The target is a DUF35 domain-containing protein from Erysipelotrichaceae.

Target sequence: MKRYTKNNHPVQKCHATVIGTSEQSYTPVPGYEPSRPLYEIQFETPDGPISFEVSRFAFPLLESGMKGELVWQGPDIISFEPWIQ

Starting nanobody sequence: EVQLVESGGGLVQPGGSLRLSCAASGFKFRLYDMYWVRQAPGKGLEWVSEINHDGSTTKYPQSVRGRFTISRDNAKNTLYLQMNSLRPEDTAVYYCAKGPILFLGEEPTIEKLVRGQGTLVTVSS

A model of the two together, with the target as the first chain:
Amino acid sequence: MKRYTKNNHPVQKCHATVIGTSEQSYTPVPGYEPSRPLYEIQFETPDGPISFEVSRFAFPLLESGMKGELVWQGPDIISFEPWIQ
Amino acid sequence: EVQLVESGGGLVQPGGSLRLSCAASGFKFRLYDMYWVRQAPGKGLEWVSEINHDGSTTKYPQSVRGRFTISRDNAKNTLYLQMNSLRPEDTAVYYCAKGPILFLGEEPTIEKLVRGQGTLVTVSS
Repeated sequence: MKRYTKNNHPVQKCHATVIGTSEQSYTPVPGYEPSRPLYEIQFETPDGPISFEVSRFAFPLLESGMKGELVWQGPDIISFEPWIQ
Repeated sequence: EVQLVESGGGLVQPGGSLRLSCAASGFKFRLYDMYWVRQAPGKGLEWVSEINHDGSTTKYPQSVRGRFTISRDNAKNTLYLQMNSLRPEDTAVYYCAKGPILFLGEEPTIEKLVRGQGTLVTVSS
């Protein structure tokens, strides 16, 4: 089994559009409290859609239709700077 | 491109007050946490205040708490710093600064902030 490391992935950049947002929780045992929410943003890119888990602080700031420069490394979003127009 | 233009600095006596303003353009101001940082003569940058994107949370270091108040007007794309009970050690160039969207939840370091050109505040008898 190969060990995953972040250094195996280059930093990538492209122009992208937010096309979806999702918030999911599930209750692993009925009657128990649900897990903390999973926040996810999906982007359309020239190479097709890509999704990232984002923090609870970033999630409410992004909405479908926003366009800007997306920067990521492997599984991790680094930045998305929405354009003014 | 991001532009931050500070104003309102000047010469004031100890115990006096000043209000700084920062006009922001070139980015969606309402999405970003904003900061004031300052640099005293011969010193490094010091964090002075922080306000989150919608103004609901503000933070201050102990050195200014109770004397300085950060605020923002998202309709006017403007950040403010009300400085009361000024002391000689508050003498510095004050910078308005823009933070990143916190995608992974980590607070930015002062070096990652985008700053304006600053406005000089001198507190002297």

Every structure and every change in binding described here comes from computation, not measurement.

What happens to affinity for the target when F103Y is introduced into the binder? Predicted affinity falls sharply. F103, in the binder's CDR3 loop, nestles among the target's V54, A58, L62, I77, S79 and F80, and its backbone hydrogen-bonds to that of target S55. With tyrosine, no reliable bound arrangement emerges. The likely reason is that this largely nonpolar pocket has neither room nor a partner for an added hydroxyl.

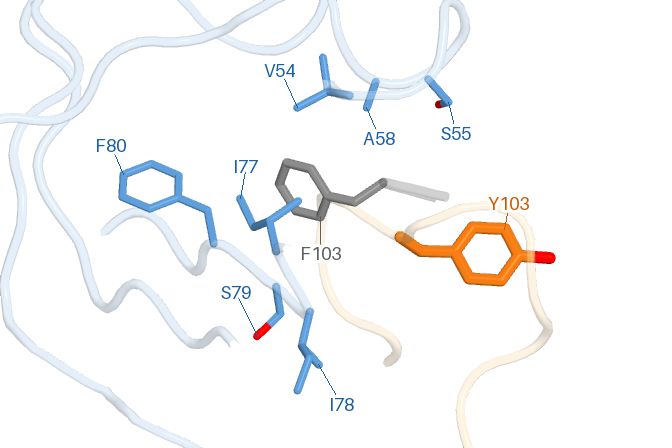
F103Y, with the old side chain in gray, the new one in orange, and target V54, S55, A58, I77, I78, S79 and F80 in blue. These views use one predicted model apiece and draw its polar contacts as dashes; the discussion ignores those that don't recur across predictions.

What does L104S do to binding? It is predicted to impair it severely. The CDR3 leucine only grazes the target's S55 and I77, yet the serine variant cannot be placed on the target with confidence. Such light contacts don't explain so large a loss, though the position may need a side chain of some size.

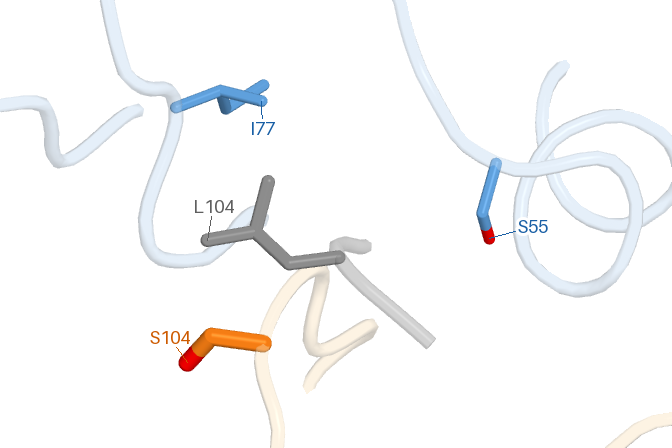
L104S beside target S55 and I77.

Relative to the starting design, would Y32I be expected to raise or lower binding? Lower it, most likely, and by a lot. Y32, in the binder's CDR1, lies against the target's E81 and hydrogen-bonds to it. Isoleucine has neither the flat ring nor the hydroxyl, which may be why this variant finds no convincing way to dock.

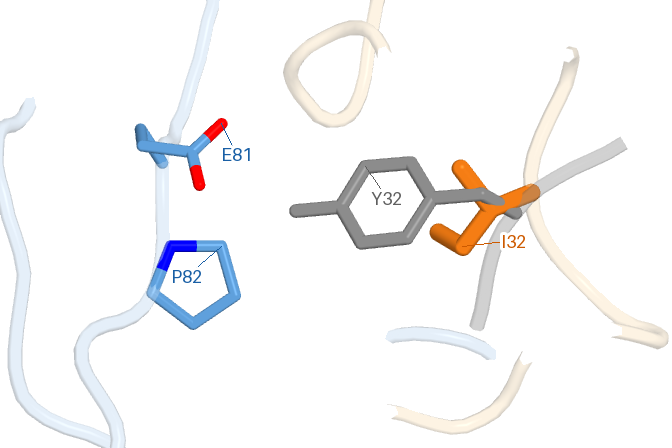
Y32I beside target E81 and P82.

What is the net effect when the starting design is altered to give the L102P variant? A net gain in predicted binding. Leucine and proline both make a backbone hydrogen bond from CDR3 to the target's S55, so no new contact at this position accounts for it. Proline restricts the backbone and may hold the loop in its binding shape. This variant becomes the working design.

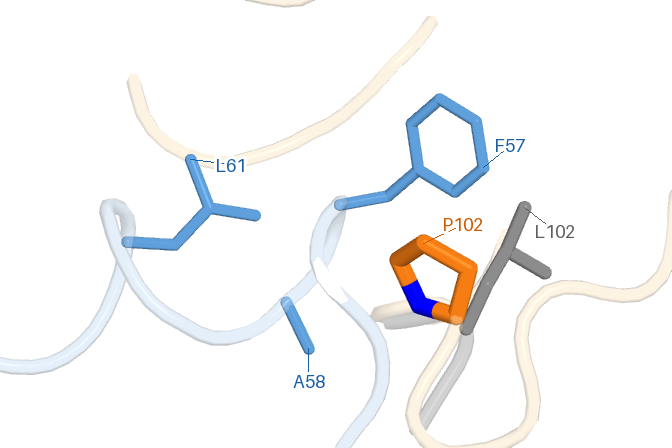
L102P near target F57, A58 and L61.

What happens to affinity when Y32F is introduced into the working design? Computed affinity falls. Without its hydroxyl, the ring loses the hydrogen bond to target E81 and keeps no lasting contact of its own. The surroundings shift too: binder K28 and L31 leave target P82, and binder H53 leaves target L61.

New contacts form, with binder K28 making a salt bridge to target E63 and binder I101 and P102 meeting target P82 and A58, respectively, but they don't make up the difference. The hydroxyl appears to help keep CDR1 in register.

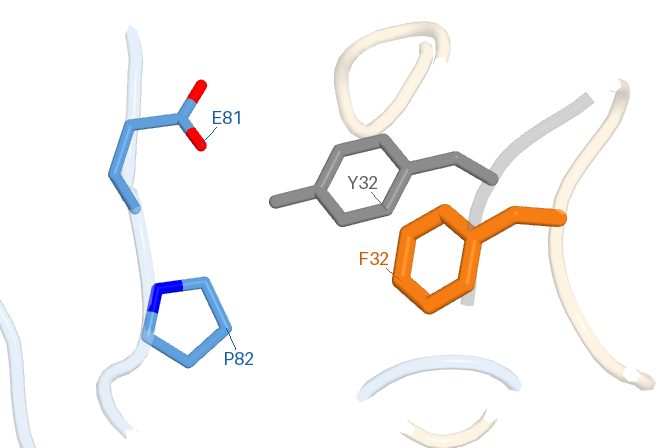
Y32F beside target E81 and P82.

What does L104H do to binding? It enhances modelled binding. Where leucine only brushes the target's S55 and I77, histidine makes a hydrogen bond to the backbone of I77, in a strand. It seems to combine enough reach with a polar group, whereas serine is polar but short. L104H joins L102P in the working design.

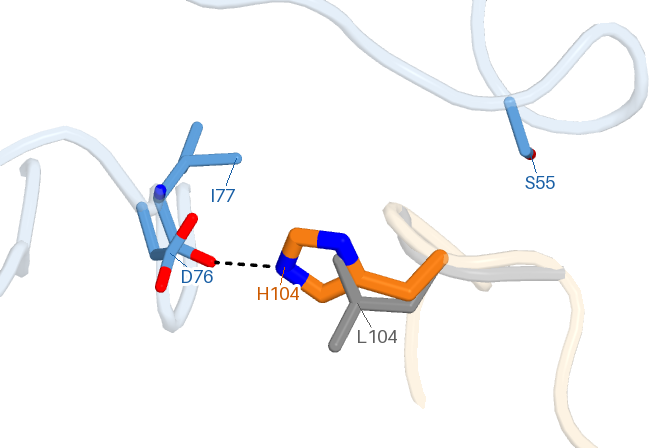
L104H beside target S55, D76 and I77.

Would G26L be expected to raise or lower binding? Neither; it would likely leave binding about the same. This CDR1 position sits at the rim of the interface, and leucine, like glycine, makes only glancing contact with the target's I84. The working design keeps its glycine.

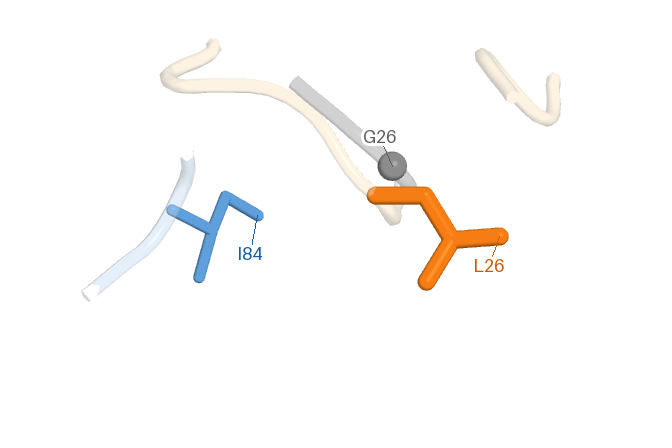
G26L near target I84.

What is the net effect of altering the working design to give the Y32E variant? A large net loss in predicted binding. Glutamate gives up tyrosine's hold on target E81 and rests against target L61 instead, plausibly because the two negative charges repel. Binder K28 and L31 both lose target P82, and L31 also loses target M66. Fresh contacts from binder K28, I101 and P102 to target P60, L61 and A58, respectively, do not compensate.

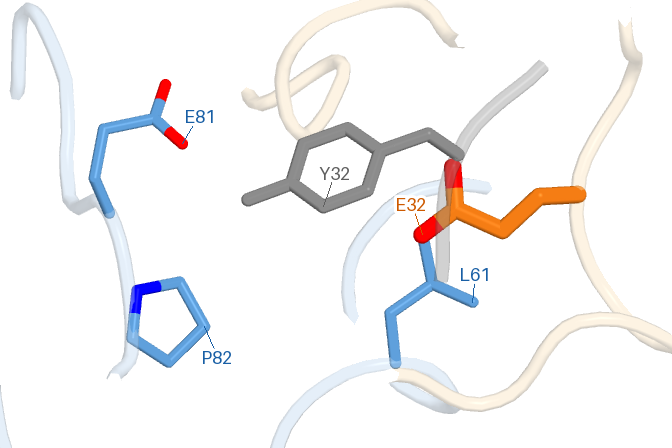
Y32E with target L61, E81 and P82.

What happens to affinity when P102E is introduced? It drops steeply in the prediction. In the working design, binder P102 now leans on target F57 as well as bonding to target S55. Glutamate keeps the backbone hydrogen bond but loses the F57 contact, while binder L31 and I101 slip off target M66 and A58, respectively. A flexible, charged residue probably supplies neither proline's rigidity nor its compact nonpolar surface.

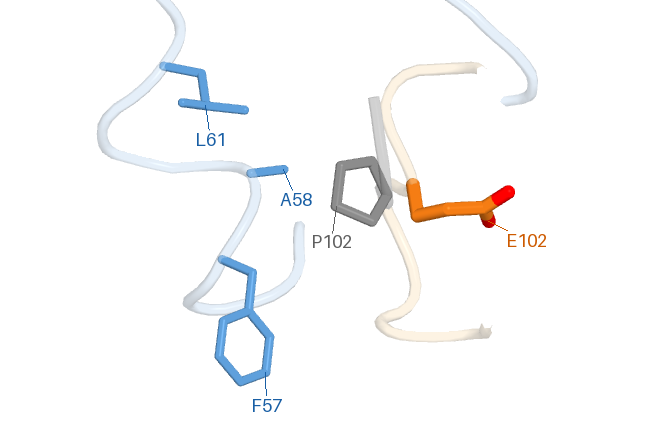
P102E near target F57, A58 and L61.

What does H53W do to binding? It is computed to impair it. H53, in the binder's CDR2, rests on the target's L61, and tryptophan does the same. The larger ring finds no additional partner, but the contacts don't reveal why it does worse. Histidine stays.

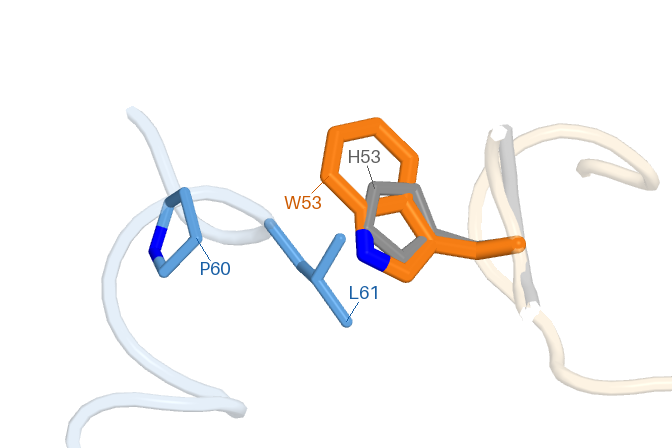
H53W beside target P60 and L61.

Relative to the working design, would P102Y be expected to raise or lower binding? Most likely lower it, and substantially. Proline touches target F57 and makes its backbone bond to target S55, whereas the tyrosine variant has no dependable bound structure. An aromatic ring might seem a natural partner for F57, but loop shape and a compact fit probably matter more here.

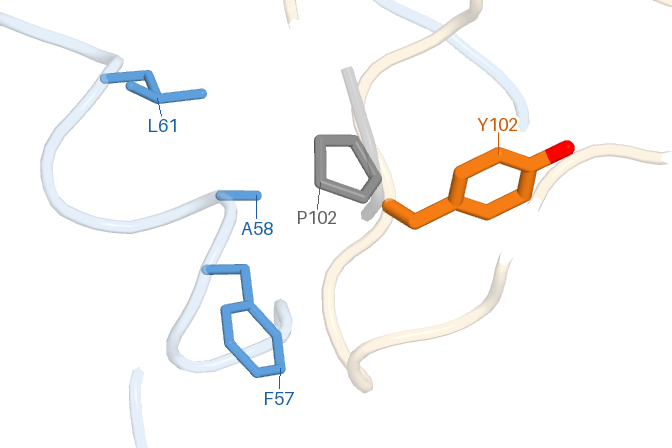
P102Y laid onto the earlier design's pose, with target F57, A58 and L61.

What is the net effect of the I101K substitution? A heavy net loss in modelled binding. I101, in CDR3, sits against the small, nonpolar A58 of the target. With lysine, the binder's placement becomes uncertain. Pressing a charge against a hydrophobic surface means stripping away its water, a likely cause of the loss.

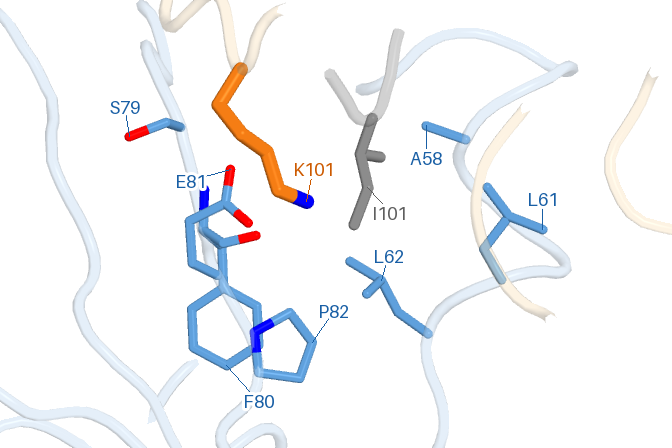
I101K laid onto the earlier design's pose, with target A58, L61, L62, S79, F80, E81 and P82.

What happens to affinity when P102V goes into the binder? Predicted affinity falls a long way. No trustworthy complex emerges to preserve proline's contacts with target S55 and F57. Valine is nonpolar and close to proline in size, so those traits alone seem insufficient. Together with leucine, glutamate and tyrosine, it points to proline's backbone-constraining ring as the useful feature.

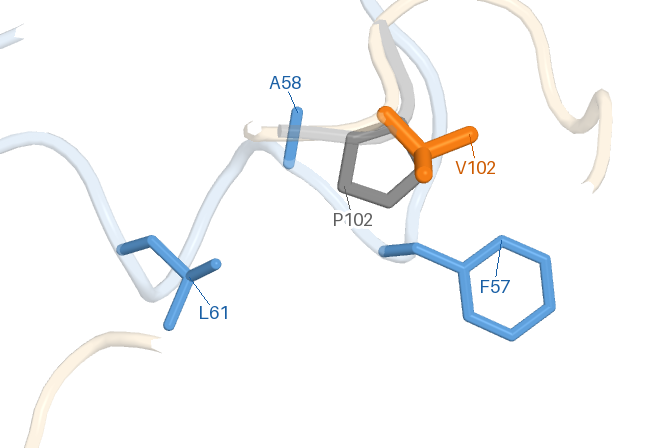
P102V near target F57, A58 and L61.

What does K28I do to binding? It is predicted to enhance it. The CDR1 lysine lies across the target's P82 and I84 and hydrogen-bonds to the I84 backbone. Isoleucine gives up that bond but keeps both packing partners. A branched hydrocarbon presumably suits this nonpolar patch better than a flexible, charged chain does. K28I is carried forward with L102P and L104H.

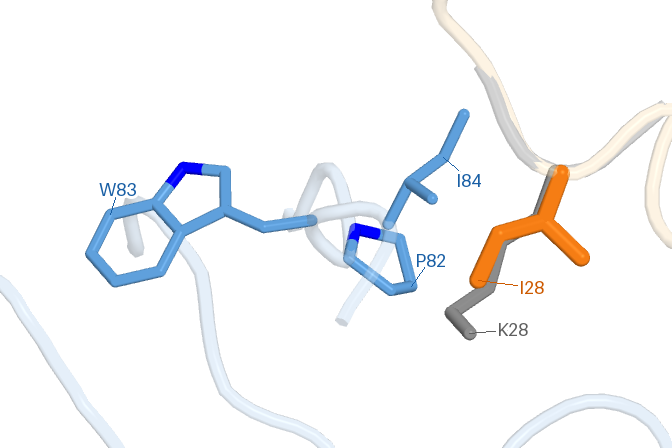
K28I beside target P82, W83 and I84.

Would I101Y be expected to raise or lower binding? Lower it considerably, in all likelihood. In the current working design, I101 fits against both A58 and L61 of the target, and the tyrosine variant settles into no clear binding position. Its ring may simply be too big. Read alongside lysine, this suggests a site that favors a nonpolar side chain of moderate size.

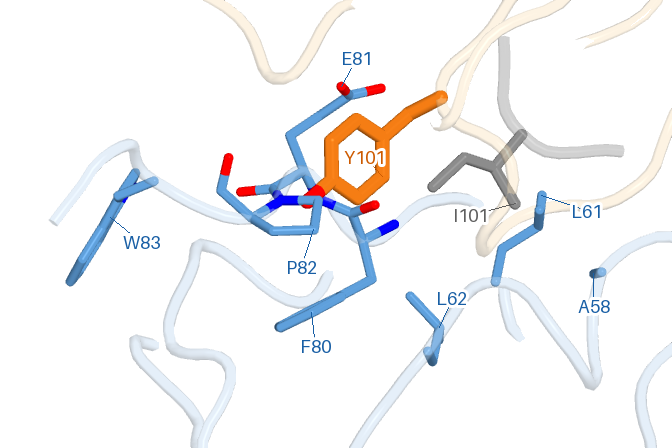
I101Y laid onto the earlier design's pose, with target A58, L61, L62, F80, E81, P82 and W83.

What is the net effect of H53W now that the working design carries K28I? Essentially no net effect on computed binding. Once again, either ring rests against the target's L61. The same substitution was a loss before K28I, so its cost may depend on the rest of the binder, although these contacts don't show how. It helps in neither setting, and H53 is retained.

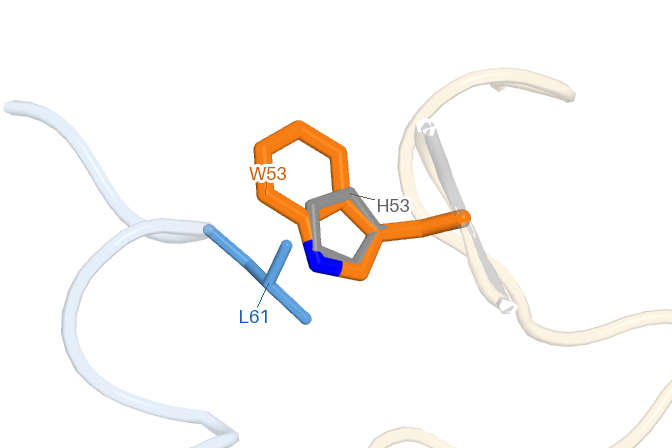
H53W beside target L61.

What happens to affinity when L31Q is introduced? Modelled affinity falls markedly. This CDR1 leucine spans the target's L61, M66 and P82. Glutamine keeps only the L61 contact, and the binder's I28 loses target P82 as well. A polar amide appears to be a poor match for this hydrophobic cluster, and the leucine may also help position its CDR1 neighbor.

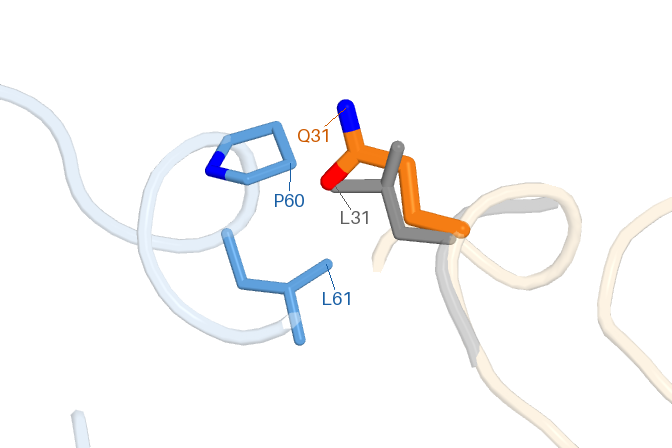
L31Q, with the old binder laid onto the new pose, near target P60 and L61.

What does Y32H do to binding? It impairs predicted binding. Tyrosine both packs against and hydrogen-bonds to target E81, while histidine scarcely reaches it. Histidine and phenylalanine cost less here than isoleucine and glutamate, which suggests that an aromatic ring does part of the job and a hydroxyl at tyrosine's full length does the rest.

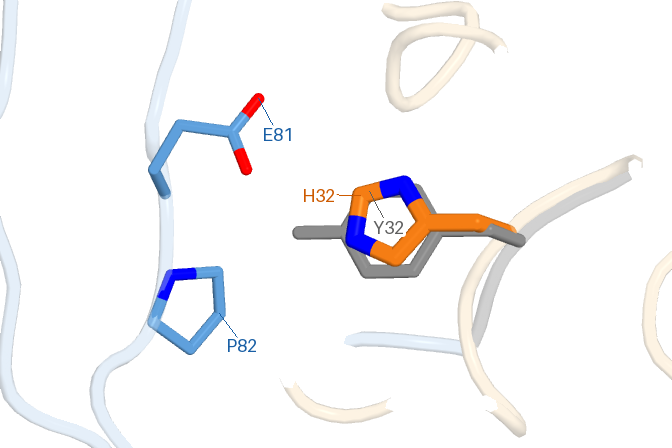
Y32H beside target E81 and P82.

Relative to the working design, would G26K be expected to raise or lower binding? Neither; binding would probably stay much as it is. Lysine, like glycine and leucine, merely skims the target's I84. The position seems too peripheral for either charge or bulk to count, and the substitution is not kept.

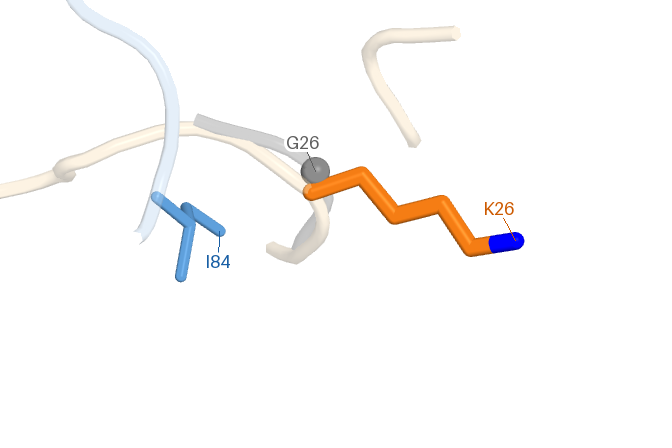
G26K near target I84.

The best design overall is K28I/L102P/L104H, which is predicted to bind far better than the starting nanobody and has a confidently modelled interface.

Final sequence: EVQLVESGGGLVQPGGSLRLSCAASGFIFRLYDMYWVRQAPGKGLEWVSEINHDGSTTKYPQSVRGRFTISRDNAKNTLYLQMNSLRPEDTAVYYCAKGPIPFHGEEPTIEKLVRGQGTLVTVSS

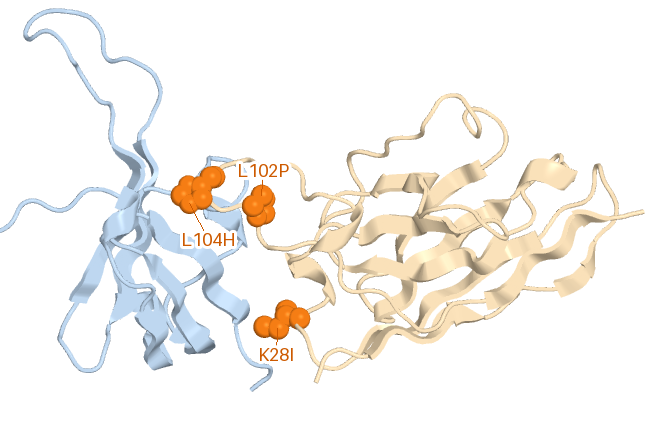
The whole final complex, with the target in pale blue, the binder in pale orange and the side chains of K28I/L102P/L104H as orange spheres.

Against this target, the predictions favor a CDR3 built around F103, which fills the pocket lined by target V54, A58, L62, I77, S79 and F80. Beside it, the binder does best with a medium-sized hydrophobic residue, I101, against target A58 and L61. Proline is preferred at binder position 102, where it meets target F57 and keeps the backbone bond to target S55. At position 104, histidine has the length and polarity to bond with the backbone of target I77.

In CDR1, the predictions favor aliphatic side chains at 28 and 31, covering the target's L61, M66, P82 and I84, and tyrosine at 32 to engage target E81. Binder K98 also forms a salt bridge with E81, though no variant tests its importance. Binder position 26 tolerates both substitutions tried, and enlarging H53 to tryptophan brings no benefit.

The changes to avoid in the binder, by these predictions, are a hydroxyl on F103, charge or extra bulk at 101, serine at 104, a polar amide at 31, and giving up either P102 or Y32.